# Side-chain requirements at the interface of a minibinder and an AsnC family regulator

The target was an AsnC family transcriptional regulator from Alphaproteobacteria, with the sequence: MNANSMLDDIDRRLIEALQDDARLSYRALGRRIGLSQPAVADRVRRLEEAGVVKGYRARVDRGSAGLPITAFLRVTCAGDRFQAIQRLARELPAVLECHHISGEACFMVKVAEASLAGLERTVERFREHGETVSSVVLSSVVEDKPPSLQ

The starting design was a helical minibinder of 91 residues: SEEAARRGQALVNEALANFLAFLRALFGGASDEEIRRRLRRFQAAAERKLTASTDPSYRRQVKFLVRIAMQQIEQAGFPASEDEMRRLRSM

Predicted complex (target, then binder):
């Protein structure tokens, strides 16, 4: 049984509405979906408890928040370095994402930095564990788009 | 001095600005001639900084930009001349 067989159409509509505006009250969600407030509350709670809705966060424009530099680091390493790189990625506040990927690179790491000096320091930390190639983000065409559940 | 530190930071900022302009041309569909023009401006800015400053932090930042530029030239397949690549490697 796959994850989609656990969600009905109402669940999907609720998730879409929450992805559009998570500050909507259960009453407002109910008006939008065609459900009573208690029915919405029950469904949202179930989705949260099941881990389908993992939480709520403010989305932040990093440029406005003093983090104008975004880069992707491609780290190529031997297998005995995997644990060290994973630990480093968890420790460094600049790391937004770290993915173990197939192909030539071992990890794809997304970082946000306030300065070139910060980026250089972060890159050097990863270079301690493997060859590291930096790609500076010139623009972000699409970022954090809500997934389609349909 | 404060003036020397301000001048050093201004040179790093200049190198970064030229670096980004070069990358935008390299990956933005500009002509080879425009890409080469931007590369040479970045090289000149980087050379000025490395000549003008003994501050290890500013020098590391400039050399870091040079390393990225060389990596990106290779990934883009841009036909940089032997002289252009030699200048970058020597920094």
């Amino acid at each position: 049984m796959n994850a989609n067989s656990m969600l009905d159409d109402i669940d999907r509509r609720l998730i879409e509405a929450l992805q559009d505006d998570a500050r909507l009250s259960y009453r407002a969600l109910g008006r939008r979906i065609g459900l009573s407030q208690p029915a919405v509350a029950d469904r949202v709670r179930r989705l949260e408890e099941a881990g389908v809705v993992k939480g709520y966060r403010a989305r932040v424009d990093r440029g406005s928040a003093g983090l104008p530099i975004t880069a992707f680091l491609r780290v190529t390493c031997a297998g005995d370095r995997f644990q060290a790189i994973q630990r480093l990625a968890r420790e460094l506040p600049a790391v937004l994402e770290c993915h173990h990927i197939s192909g030539e690179a071992c990890f794809m790491v997304k970082v946000a930095e306030a300065s070139l000096a910060g980026l250089e320091r972060t890159v050097e930390r990863f270079r301690e564990h493997g060859e590291t190639v930096s790609s500076v983000v010139l623009s972000s065409v699409v970022e954090d788009k809500p997934p389609s559940l349909q | 001095s404060e003036e020397a530190a301000r001048r050093g930071q201004a040179l790093v900022n200049e190198a970064l600005a030229n670096f980004l302009a070069f990358l935008r041309a390299l990956f933005g569909g500009a002509s080879d001639e425009e890409i080469r023009r931007r590369l040479r401006r970045f090289q000149a800015a980087a050379e000025r900084k490395l000549t003008a400053s003994t501050d290890p932090s500013y020098r590391r930042q400039v050399k870091f930009l040079v390393r990225i530029a060389m990596q990106q030239i290779e990934q883009a397949g841009f036909p940089a001349s032997e002289d252009e690549m030699r200048r970058l490697r020597s920094m």

The site combined a helical face of the target (L116, A117, L119, E120, V123, E124 and R127) with strand residues (I69, R74 and T132 to V136) and the loop residue L138. Binder helix 3 lay across the helical face and the strand, while helix 1 reached L138. All structures and binding effects described here were computed and would need confirmation by experiment.

Each variant was compared with the parent, meaning the best design up to that point. Changes always refer to binder residues.

## The target strand and adjoining loop

Variant 1 carried L20->Y in helix 1 and outperformed the starting design in silico, becoming the parent. The leucine had only grazed target V136, whereas the tyrosine rested against both V136 and L138, and binder F19 also came to lie on V136. The larger ring probably covered these nonpolar side chains more fully.

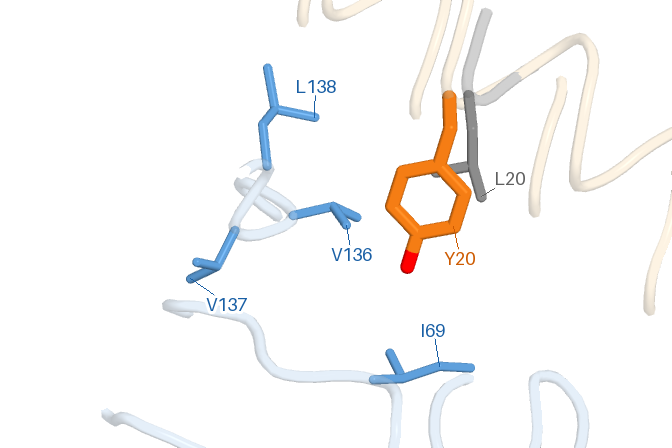
L20->Y beside target I69, V136, V137 and L138, with the old side chain in gray, the new one in orange and target residues in blue. Only one of the repeated predictions is pictured each time, with dashes for its possible hydrogen bonds; the text follows the consensus of the predictions, so the two can differ.

Variant 2 paired F27->R in helix 1 with Q75->L in helix 3. It was expected to be a stronger binder, and both changes were kept. R27 brushed target L138, where the phenylalanine had made no lasting contact. L75 gave up the glutamine's hydrogen bond to target R74 and only skimmed R74 and V133. That bond was evidently dispensable, but these light contacts did not explain the gain.

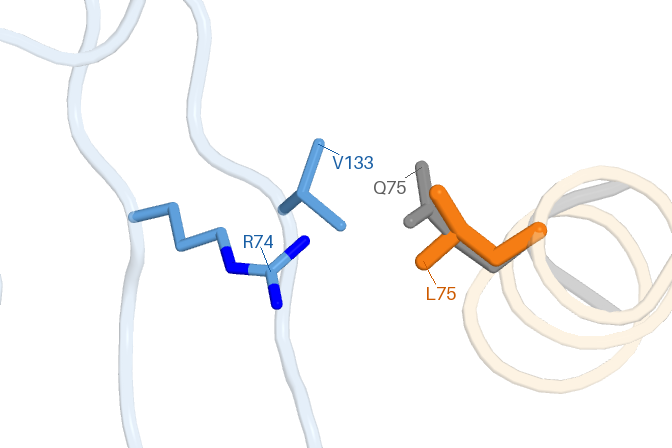
Q75->L near target R74 and V133.

In variant 3, the combination of Y20->F, L23->M, R24->W and Q72->S was predicted to be strongly deleterious and was rejected. The new helix 1 residues all still met target L138, and W24 also reached S139. On helix 3, however, the short S72 lost the glutamine's hydrogen bonds to the target's S134 backbone and S135. Binder Q71 lost its bonds to the backbone of T132 and S134, and F19 left V136. Weaker anchoring to the strand was a plausible cause, although no change was isolated.

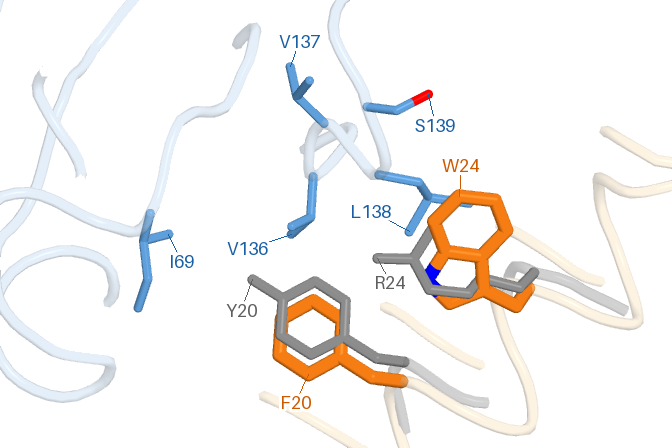
Y20->F and R24->W with target I69 and V136 to S139.

## Around target L116

Variant 4 introduced L16->A in helix 1, K49->M in helix 2 and T54->S in a loop. It outperformed the parent by a wide margin in silico and replaced it. None of the original residues had held a steady contact, and among the new ones only A16 came lightly against target L116, while binder F64 lost its contact there. The contacts did not account for so large a gain, which may have involved the binder's own fold.

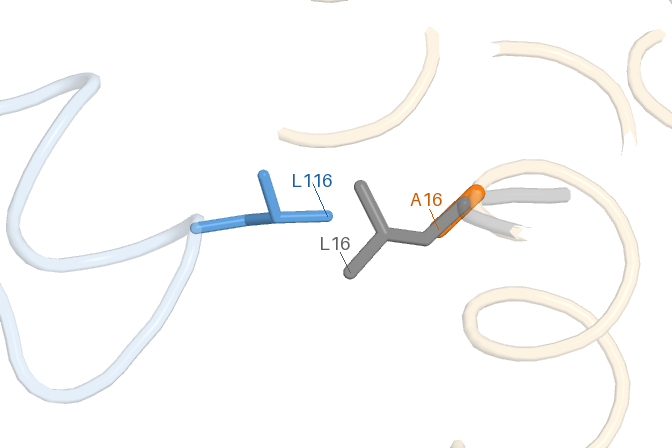
L16->A next to target L116.

Q61->G alone, in variant 5, gave what was expected to be a much weaker binder and was dropped. The helix 3 glutamine had rested on target A117, but glycine scarcely reached A117 or L116. Binder R67 slipped off target R127, and Q71 lost its bond to the S134 backbone. Binder R60 gained a salt bridge to target E120 but also approached the like-charged R121. Glycine probably both removed packing and loosened the helix.

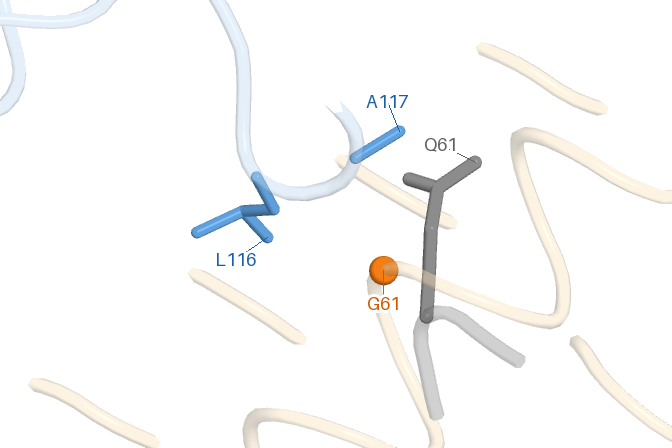
Q61->G opposite target L116 and A117.

## Contacts with target S134, V136 and L138

Variant 6, the reversion Y20->L, underperformed in silico, so tyrosine stayed. Close contact with target V136 and L138 dwindled to a light touch. This mirrored variant 1 and supported the inference that leucine was too small for this patch.

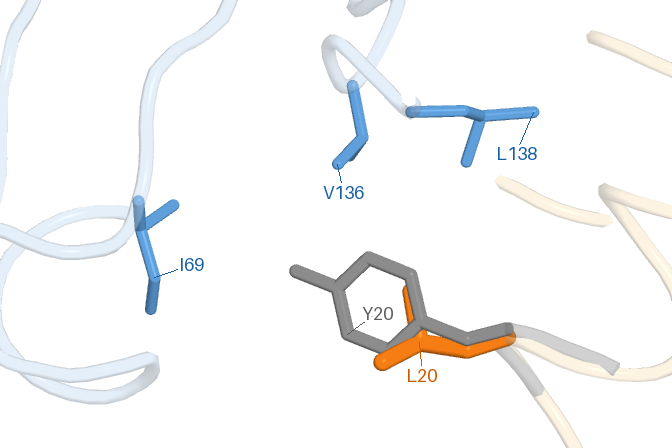
Y20->L with target I69, V136 and L138.

Variant 7 combined N13->D, L23->V, R40->Q and I68->V. The set was predicted to be beneficial and became the parent. Positions 13 and 40, in helices 1 and 2, made no persistent target contact before or after. The smaller valines preserved their predecessors' contacts, V23 with target L138 and V68 with target S134. Compact side chains therefore appeared sufficient, though the source of the gain was unclear.

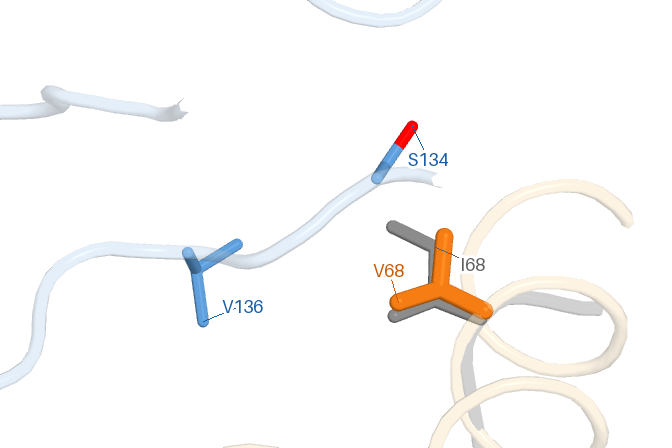
I68->V beside target S134 and V136.

With F19->W, V23->T, R24->D and R60->Q, variant 8 fell far below the parent in silico and was discarded. Its placement on the target was too uncertain for new contacts to be assigned. In the parent, F19 had covered target V136, R60 had leaned on E120, and V23 and R24 had lain against L138, with R24 also hydrogen-bonding to its backbone. Aspartate lacks arginine's reach and hydrogen-bond donors, which offered one possible explanation.

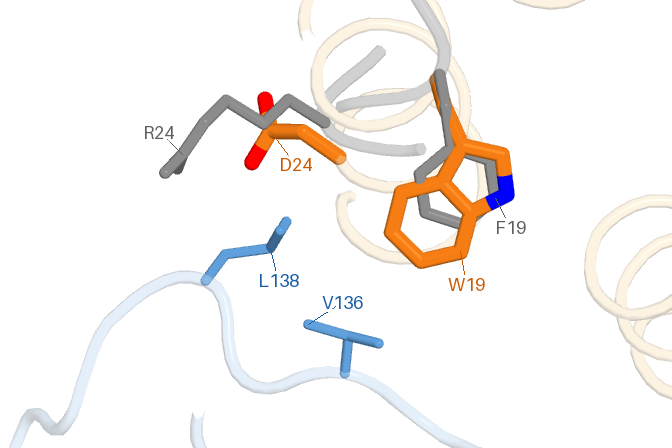
R24->D and F19->W near target V136 and L138.

## The helical face and its surroundings

Variant 9 made the helix 3 changes F64->N and R67->Q. It was expected to be a far weaker binder, yielded no reliable complex and was set aside. F64 had nestled against target L119, E120 and V123. R67 had formed a salt bridge with target E124 while lying along R127 despite their shared charge. The replacements thus removed both a nonpolar ring and a positive charge.

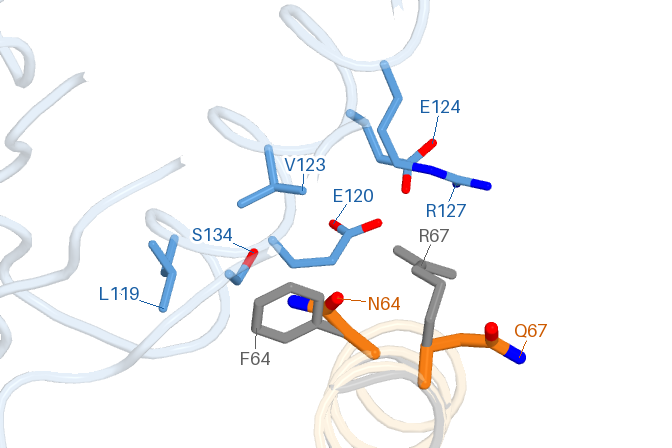
F64->N and R67->Q overlaid on the parent's pose, with target L119, E120, V123, E124, R127 and S134.

Variant 10 carried only F64->N, which was predicted to be severely deleterious and was not retained. Again the binder could not be placed with confidence. A small polar amide presumably could not cover target L119 and V123 as the ring had. Since this change sufficed for a large loss, variant 9 revealed little about R67.

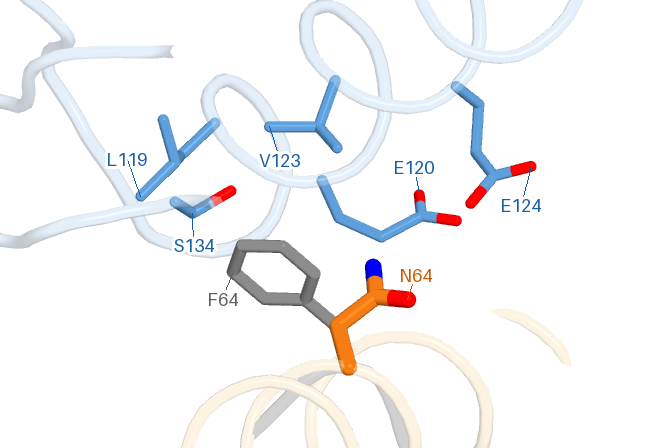
F64->N overlaid on the parent's pose, with target L119, E120, V123, E124 and S134.

Variant 11 (F19->M, R60->L, Q61->N and R67->D) greatly underperformed in silico, with no dependable binding geometry, and the parent stood. Aspartate would put a negative charge where R67 had paired with target E124. The other changes altered residues that had touched target V136, E120, L116 and A117, so repulsion was only one candidate cause.

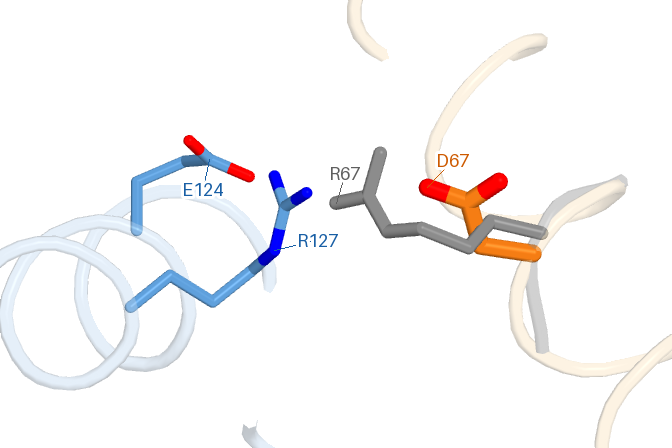
R67->D overlaid on the parent's pose, with target E124 and R127.

R24->F, F64->L and R67->K together made variant 12 a much weaker binder in prediction, and it too was rejected without a trustworthy pose. Leucine stayed nonpolar and lysine stayed positive, but they may have fitted target V123 and E124 less well. The F24 side chain also could not supply arginine's hydrogen bond to the target L138 backbone.

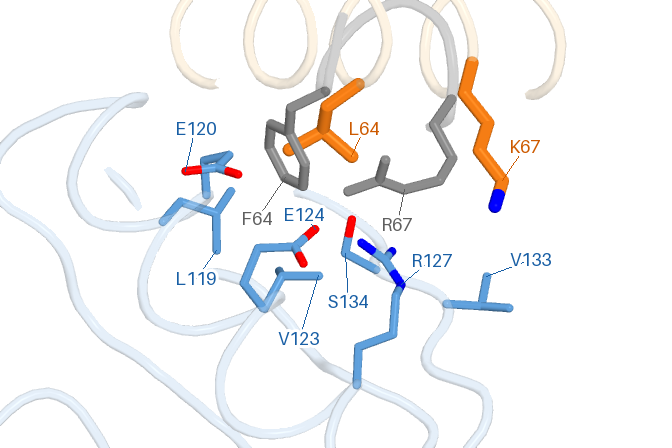
F64->L and R67->K with target L119, E120, V123, E124, R127, V133 and S134.

For variant 13, F19->L, R24->N, R60->T and R67->Y were predicted to be highly deleterious as a group and were not adopted. No convincing arrangement emerged. Shorter side chains replaced those that had reached target V136, L138 and E120, and a neutral tyrosine could not reproduce the salt bridge to E124. Any of these could have contributed.

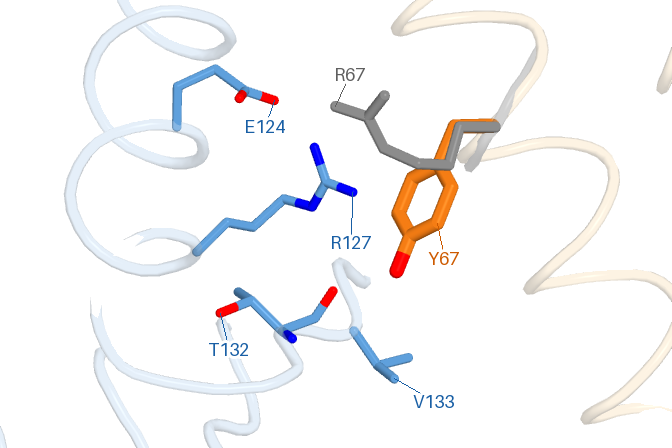
R67->Y overlaid on the parent's pose, with target E124, R127, T132 and V133.

Variant 14 brought together F19->L, R60->M, R67->Q and Q72->F, and was expected to bind far more weakly than the parent, which was kept. Its position on the target was unresolved. Besides altering the residues facing target V136 and E120, it removed the charge opposite E124 and the amide that had bonded to S134 and S135. Lost polar pairing may have been responsible.

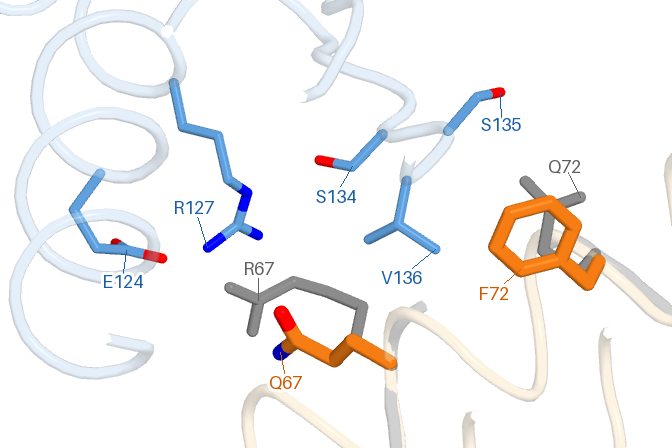
Q72->F and R67->Q overlaid on the parent's pose, with target E124, R127, S134, S135 and V136.

## The nonpolar patch and the strand edge

Variant 15, with Y20->W and Q72->S, underperformed in silico and was not carried forward. Tryptophan kept the contacts with target V136 and L138 and extended to I69 and L116, but S72 again lost the bonds to S134 and S135. Binder R27 settled against L138, while R24, R60 and Q61 lost their packing with target L138, E120 and L116, respectively. The broader ring either failed to offset the missing bonds or itself shifted the binder.

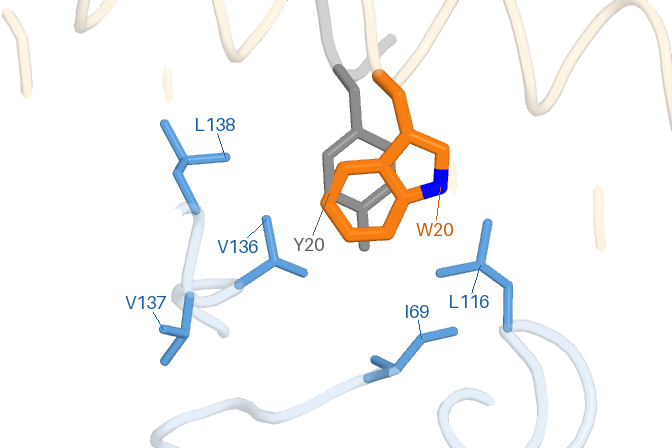
Y20->W with target I69, L116, V136, V137 and L138.

## What the predictions favored

The best design overall was variant 7, which also inherited the changes of variants 1, 2 and 4. It had a confidently modelled interface and far outperformed the starting design in silico.

Its sequence was: SEEAARRGQALVDEAAANFYAFVRALRGGASDEEIRRRLQRFQAAAERMLTASSDPSYRRQVKFLVRVAMQQIELAGFPASEDEMRRLRSM

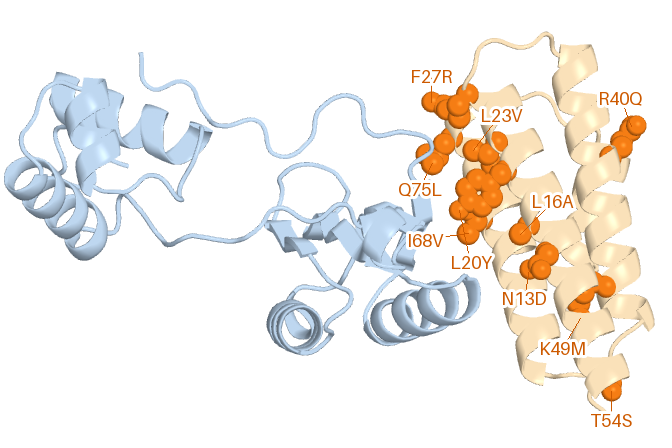
The final complex, with the target in pale blue, the binder in pale orange and side chains that differ from the start as orange spheres.

The predictions most directly favored three binder residues, each tested by a single change: an aromatic F64 against target L119, E120 and V123; tyrosine rather than leucine at position 20, over V136 and L138; and glutamine rather than glycine at position 61, beside L116 and A117.

Support for the other positions was indirect. The favored design placed long, positive side chains at 67, opposite target E124, and at 24, by the L138 backbone. Glutamines at 71 and 72 hydrogen-bonded along the target strand. F19 covered target V136, L65 met L116 and R60 rested on E120, while valine sufficed at 23 and 68.

The predictions argued against a small polar residue at 64 and glycine at 61. Every combination that replaced F19, R24, R60, R67 or Q72 also fared worse, so they favored preserving these contacts over adding bulk at their expense.